# Fitting an antibody to a charged helical surface

How can a binder grip a surface where acids, bases and small hydrophobic patches lie side by side? This largely helical site on a bacterial DUF190 domain-containing protein poses that problem, since covering nonpolar groups can also strip water from nearby charges. All structures and binding changes here are computational predictions, not observations.

Target sequence: MAIKATFFLPQRDNDGRDLTSEINAVQEECFVAFGGWTLMGYFKGVWRMESGVRQTDVSAVYMVILEEVDLPLLEAILKRFKAKTTQEAIFLEVVQNVDIRFL

Starting antibody Fv: VH: EVQLVESGGGLVQPGGSLRLSCAASGFTDNSLYAHWVRQAPGKGLEWIGEIYLGTLSINVHEKFKDRFTISVDKAKNSAYLQMNSLRAEDTAVYYCTREFIDRKGSQRDTVWGQGTLVTVSS VL: DIQLTQSPSSLSASVGDRVTITCRASESGSSNISYDIQWYQQKPGKAPKLLIYADSLLASGVPSRFSGSGSGTDFTLTISSLQPEDFATYYCQQGSYQYTFGQGTKLEIK

In silico complex, binder last:
């Protein structure tokens, strides 16, 4: 059963390091694993960190369509991004029971 | 279909150097990472380092960085492990392994070579 | 540093038994790793063979008697009915941040 997943990848880490290489890896892994990805846009976000500090970032927002059984593989891809970029968390939204059609 | 073949192992004296090779075949641009992993006789598996095959960027474990270097020859579809200042505790079977996506079934898989034995002994 | 601790380190079992091997992740220092766990089977003189990836997904060609489960820091490999070819050493491995392998679990015939 196909599902829709949306995730946010920040463009810089908390020290200002450019994350383009790590984002490109996620894109490639999603293309190989799921057949593609859609860049939905770039969005400015403000988050309260666990320390209480205000964090402002710009994130690339991606959408992928995948089989529900393969969700652990998408999570593994994002876990690798999280670790390599030292993120506290990665936002992942999963929408199930959607009517997805390719015309 | 996919195959990894290590070579270059052998007997070497302490303080010596050795270069291992890993030749890959049968992969269809679906590879994500290549790794070097070793296993001392009767012991567990120990990760040495990786190559991300999308950008050819290399990351070697801090334990080995000062003595071991990983490199790749894209034209030959081959990876190398250069080992310097070898010690007795470096005696092990050295494996290369490759993480890739099996397009049939959209599954991740990992293939290992047969391993090449390095013996560091006086 | 990430450490994977397997339990038990060895066990004896009979053909037909249900076997459970556990893998617990721990970290020295402050780190916020979400673990991606693989399981491998290794027979003497052979390279490891992937059984389970992404915590719970069955690798290509692996019999359905193998299953993986767990989340957070605690993960389990289960063999539902042992076959003669399943006597081997089993390793867990995290792949989220550089590779780390567990110390191994040797499964022997009783």

Numbering is sequential along each chain. Every round starts from the current lead, initially this antibody, and its substitutions are discarded unless they produce a new lead.

## 1. What does heavy-chain L32→M + Y33→F + I101→A + S106→G do?

Heavy-chain L32 rests on target E29, Y33 engages target R80 and K84, I101 covers target V32 and A33, and S106 is peripheral. The variant ranks far worse, with no reliable pose. Losing the tyrosine hydroxyl and isoleucine bulk may both contribute.

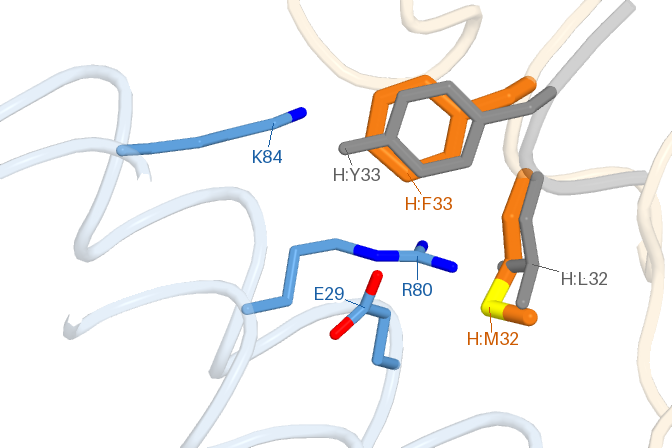
Heavy-chain Y33→F and L32→M, old side chains gray and new ones orange, with target E29, R80 and K84 in blue. Dashes in these pictures mark polar contacts in a single prediction; the text counts only contacts that most of the models share.

## 2. How does heavy-chain R103→K + light-chain L57→N fare?

Heavy-chain R103 has no lasting partner, while light-chain L57 in CDR-L2 leans on target P72. The pair is expected to enhance affinity and becomes the current lead. The pose shifts, and the asparagine hydrogen-bonds to the backbone of target P72. Since the lysine finds no stable contact, the amide seems the likelier contributor, though it is not tested alone.

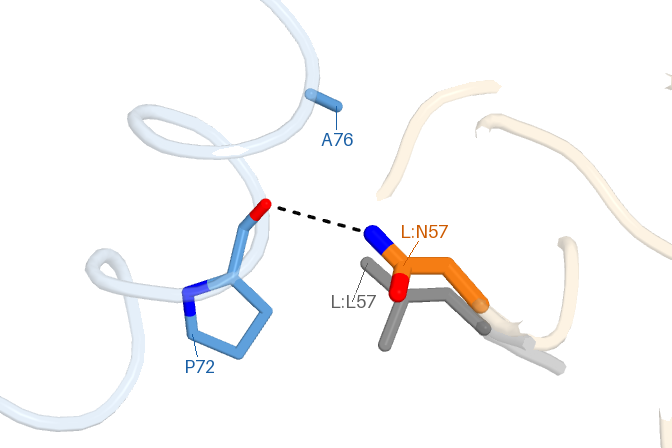
Light-chain L57→N near target P72 and A76, with the old binder overlaid on the new pose.

## 3. What follows from heavy-chain Y33→V + light-chain A54→I?

Heavy-chain Y33 lies against target R80 and K84. Light-chain A54 touches target A76 and hydrogen-bonds through its backbone to target K79. The change is expected to hurt badly, and no dependable complex emerges. Valine may leave a gap, while isoleucine may crowd the helix.

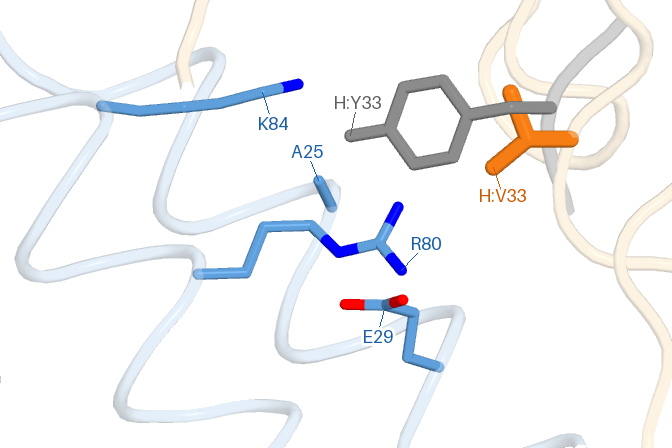
Heavy-chain Y33→V with target E29, R80 and K84.

## 4. What about heavy-chain G54→V + K103→R + R108→W + light-chain Y97→K?

Heavy-chain R108 in CDR-H3 hydrogen-bonds to the backbone of target A76 but sits near the similarly charged target R80. The other three make little or no contact. This set ranks better and becomes the current lead.

The tryptophan spreads across target E29, A76, I77 and R80, the valine meets target E28, and the new arginine and lysine only graze the surface. Light-chain D36 gains a salt bridge to target R80. Added packing and reduced repulsion plausibly share the credit.

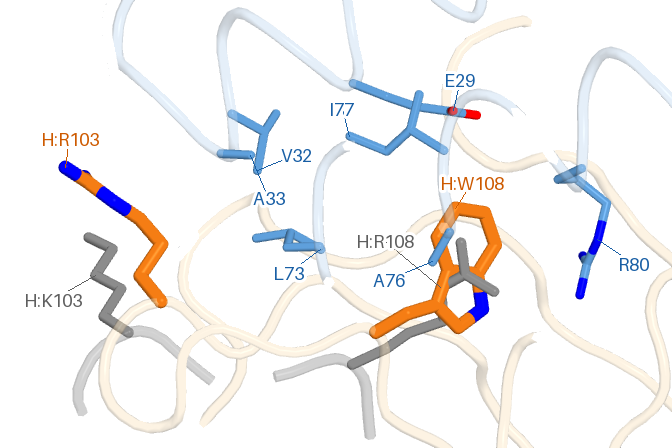
Heavy-chain R108→W and K103→R with target E29, V32, A76, I77 and R80.

## 5. What comes of heavy-chain Q107→E + W108→Y + light-chain S56→Y + Y99→Q?

Heavy-chain W108 packs broadly, light-chain Y99 hydrogen-bonds to target R80, and the other two are marginal. Affinity is expected to fall sharply, and the pose is uncertain. Altering two partners of target R80 together may be responsible.

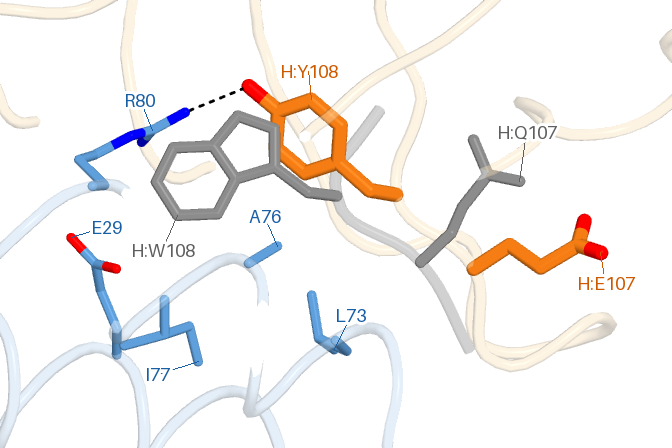
Heavy-chain W108→Y and Q107→E with target L73, I77 and R80.

## 6. Where does heavy-chain Y52→H + W108→D rank?

Heavy-chain Y52 in CDR-H2 touches target A25 and hydrogen-bonds to target E29, while W108 covers the patch around target I77. The pair ranks much worse. Histidine keeps the hydrogen bond and aspartate pairs with target R80, but light-chain D36 and Y99 lose their bonds to that arginine. One new salt bridge apparently cannot repay the lost bonds and packing.

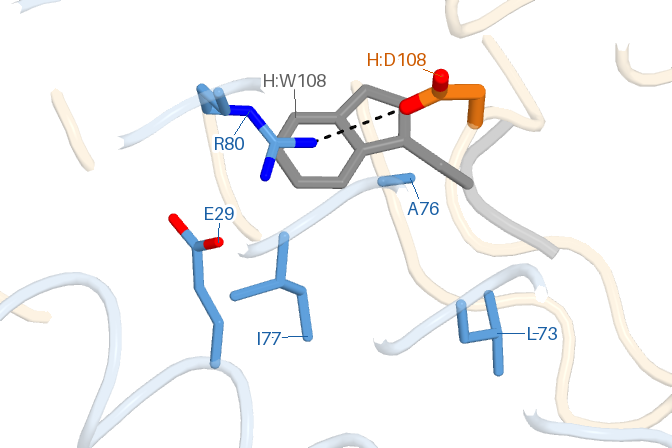
Heavy-chain W108→D with target E29, I77 and R80.

## 7. What is the effect of heavy-chain L32→F + E50→Q?

Heavy-chain L32 contacts target E29, and E50 forms a salt bridge with target K84. Together the substitutions are expected to reduce affinity greatly. Phenylalanine also reaches target E28 and V32, but glutamine only brushes target K84, and heavy-chain W108 loses some packing. The missing charge pair is a likely cause.

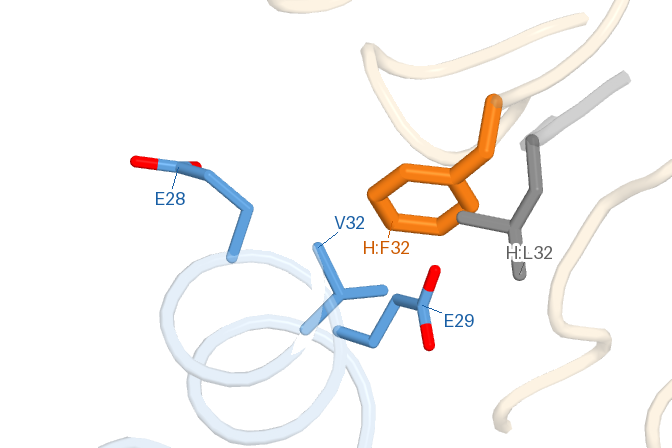
Heavy-chain L32→F with target E28, E29 and V32.

## 8. How about heavy-chain E50→D + S106→W + light-chain A54→K + S96→I?

Heavy-chain E50 and light-chain S96 bond to target K84, heavy-chain S106 hydrogen-bonds to target D70, and light-chain A54 abuts target A76. The result ranks far worse and cannot be placed reliably. Three small residues grow considerably, so crowding is plausible.

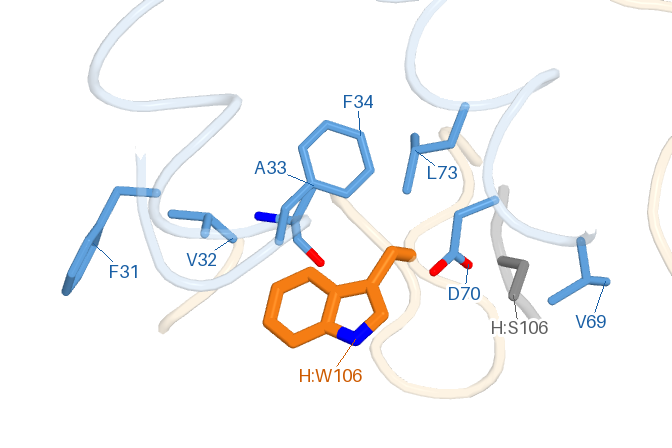
Heavy-chain S106→W, overlaid on the earlier pose, with target V69, D70 and L73.

## 9. What happens with heavy-chain E99→D + W108→V + light-chain N32→R + K97→D?

Heavy-chain E99 pairs with target R80 and W108 lies against it, while the light-chain positions hardly participate. This is expected to hurt severely, leaving no trustworthy pose. A shorter acid and smaller hydrophobe may fail to reach that arginine.

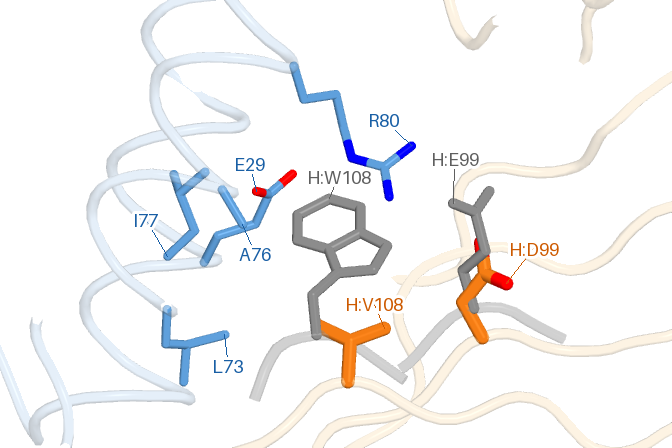
Heavy-chain W108→V and E99→D with target A76, I77 and R80.

## 10. What does heavy-chain E99→W + I101→F + S106→L + light-chain D36→Q bring?

Both acids form salt bridges with target R80. Heavy-chain I101 covers target V32, A33 and L73, and S106 bonds to target D70. The variant ranks much worse. Phenylalanine keeps the hydrophobic contacts and glutamine finds the backbone of target A76, but tryptophan and leucine scarcely engage. Losing both salt bridges probably weighs heavily.

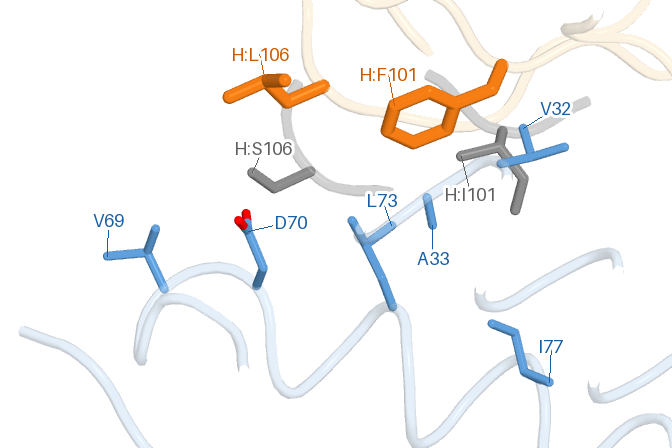
Heavy-chain I101→F and S106→L with target V32, A33, D70 and L73.

## 11. How does heavy-chain Y52→F + S106→Y + light-chain Y53→V + S96→P compare?

Heavy-chain Y52 and S106 hydrogen-bond to target E29 and D70, respectively. Light-chain Y53, in the framework, touches target A76, and the light-chain S96 backbone bonds to target K84. A large reduction in affinity is expected. Valine loses contact, while the other three still pack but lack those hydrogen bonds, perhaps leaving target charges poorly satisfied.

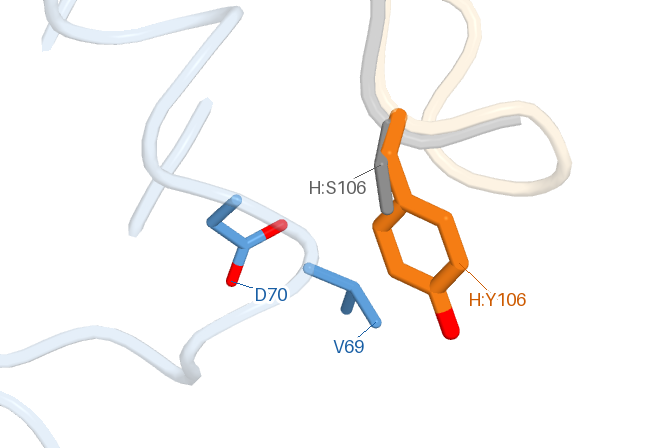
Heavy-chain S106→Y with target V69 and D70.

## 12. What results from heavy-chain D29→N + I101→D + light-chain D36→E + Y53→P?

Heavy-chain D29 skims target V32, which I101 covers. Light-chain D36 pairs with target R80, and Y53 meets target A76. The combination ranks far worse, with its placement unresolved. Charge on a nonpolar patch and proline in the framework are both suspects.

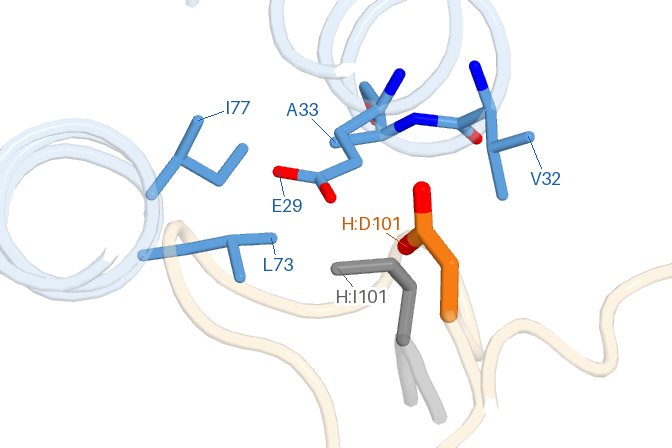
Heavy-chain I101→D, overlaid on the earlier pose, with target V32, A33 and L73.

## 13. What about heavy-chain Y33→D + light-chain A54→L + N57→E + G95→D?

Heavy-chain Y33 rests on target K84, light-chain A54 contacts target A76 and K79, and the others touch only lightly. These substitutions are expected to hurt greatly. Without a credible pose, lost aromatic packing and crowding by leucine remain guesses.

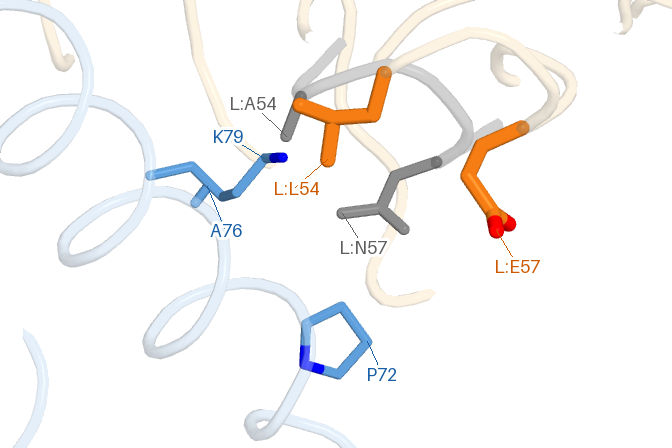
Light-chain A54→L and N57→E with target P72, A76 and K79.

## 14. What does heavy-chain Y52→L + W108→R do?

Heavy-chain Y52 engages target A25 and E29, and W108 spans target E29, A76, I77 and R80. The pair is expected to help and becomes the current lead.

Leucine stays on target A25, while arginine packs against target A76 and bonds to its backbone, again near target R80's positive charge. Heavy-chain L32 and Y33 gain packing on target V32 and R80, respectively, but light-chain D36 loses its salt bridge. This mixed exchange does not clearly explain the gain.

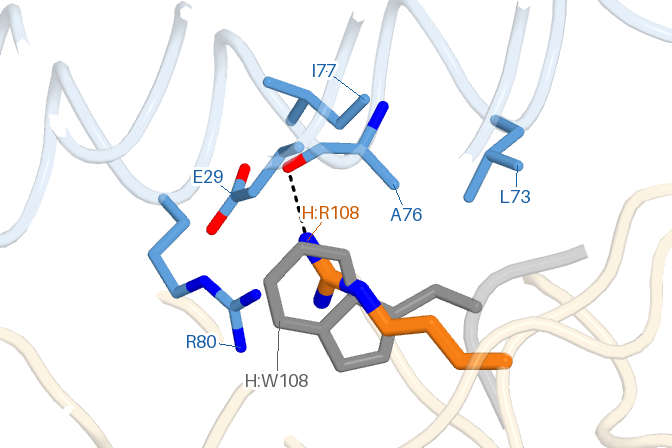
Heavy-chain W108→R with target A76, I77 and R80.

## 15. How does heavy-chain I101→W + light-chain D36→N + G95→P + K97→S fare?

Heavy-chain I101 sits on target V32, A33 and L73. Light-chain D36 and K97 touch target R80 and T86, respectively, and light-chain G95 is marginal. The set ranks much worse and yields no convincing complex. Tryptophan may be too large, or proline may distort CDR-L3.

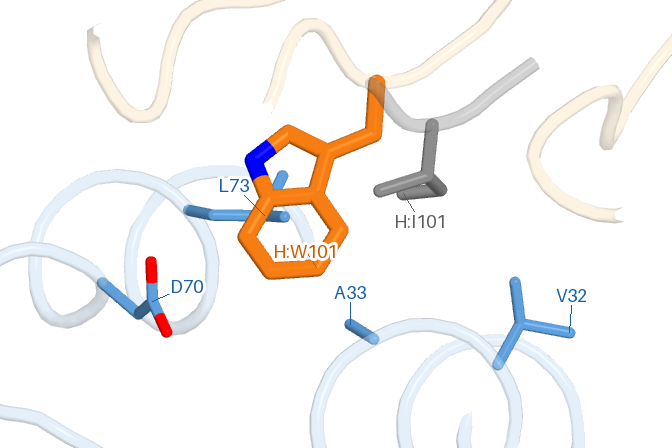
Heavy-chain I101→W with target V32, A33 and L73.

## 16. What follows from heavy-chain N30→W + Y33→Q + I101→P + light-chain Y53→W?

Heavy-chain N30 grazes target V32, Y33 lies on target R80, and I101 covers the hydrophobic patch. Light-chain Y53 meets target A76. The changes are expected to reduce affinity steeply, with no settled pose. Reshaping three packing residues together probably spoils the fit.

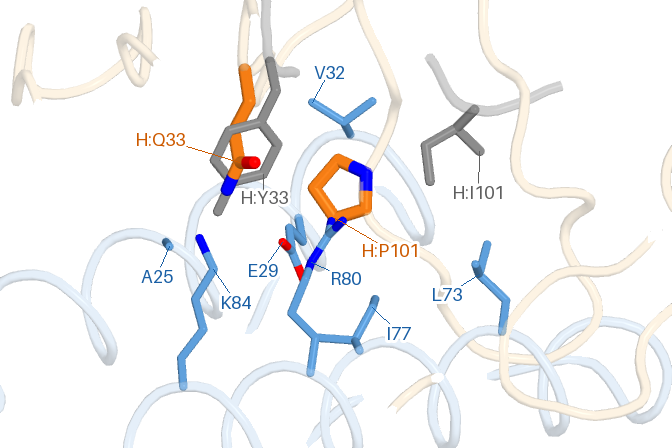
Heavy-chain I101→P and Y33→Q, overlaid on the earlier pose, with target V32, L73 and R80.

## 17. Where does heavy-chain D109→N + light-chain G95→L rank?

Heavy-chain D109 has no regular partner, and light-chain G95 just brushes target A83 and K84. The variant ranks about the same, so the current lead stays. Asparagine remains unengaged and leucine makes only glancing contact, while small gains and losses nearby may cancel.

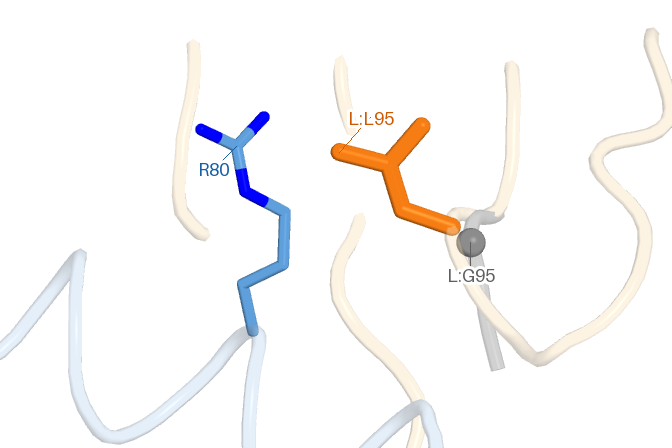
Light-chain G95→L with target R80.

## 18. What comes of heavy-chain G105→L + R108→N + light-chain Y53→G + Y99→D?

Heavy-chain G105 skims target V69, heavy-chain R108 and light-chain Y53 contact target A76, and light-chain Y99 rests on target K84. This ranks far worse, and the pose is unreliable. Removing two aromatic rings and the arginine's reach likely strips away support.

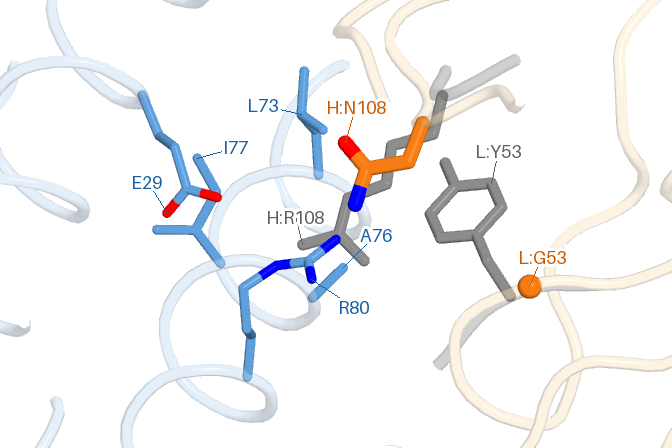
Heavy-chain R108→N and light-chain Y53→G with target L73, A76 and R80.

## What does this target want from a binder?

The best design comes from round 14 and ranks far better than the start. Its net substitutions are heavy-chain Y52→L + G54→V + light-chain L57→N + Y97→K.

Final sequence: VH: EVQLVESGGGLVQPGGSLRLSCAASGFTDNSLYAHWVRQAPGKGLEWIGEILLVTLSINVHEKFKDRFTISVDKAKNSAYLQMNSLRAEDTAVYYCTREFIDRKGSQRDTVWGQGTLVTVSS VL: DIQLTQSPSSLSASVGDRVTITCRASESGSSNISYDIQWYQQKPGKAPKLLIYADSNLASGVPSRFSGSGSGTDFTLTISSLQPEDFATYYCQQGSKQYTFGQGTKLEIK

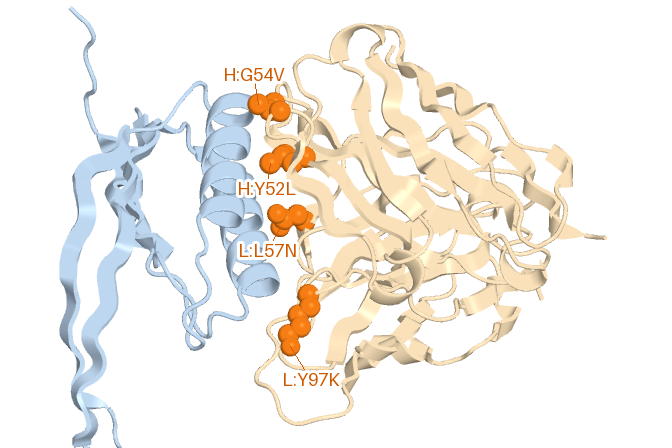
The final complex, target pale blue and binder pale orange, with side chains that differ from the start as orange spheres.

The predictions favor acids facing the target's bases: heavy-chain E99 at target R80, heavy-chain E50 at target K84, and light-chain D55 at target K79. They favor medium-sized hydrophobes at heavy-chain 32, 52, 54 and 101, with I101 covering target V32, A33 and L73, and tyrosines at heavy-chain 33 and light-chain 53 and 99.

Compact residues suit the close approaches: heavy-chain S106 at target D70, light-chain A54 at target A76, and light-chain N57 at the backbone of target P72. Heavy-chain 108 accommodates arginine or tryptophan, both far-reaching side chains.

The predictions disfavor combinations that neutralize or shorten heavy-chain E50 or E99, enlarge heavy-chain S106 or light-chain A54, shrink heavy-chain 108, or replace heavy-chain I101 or those tyrosines. Because every round changes several residues, each preference remains an inference.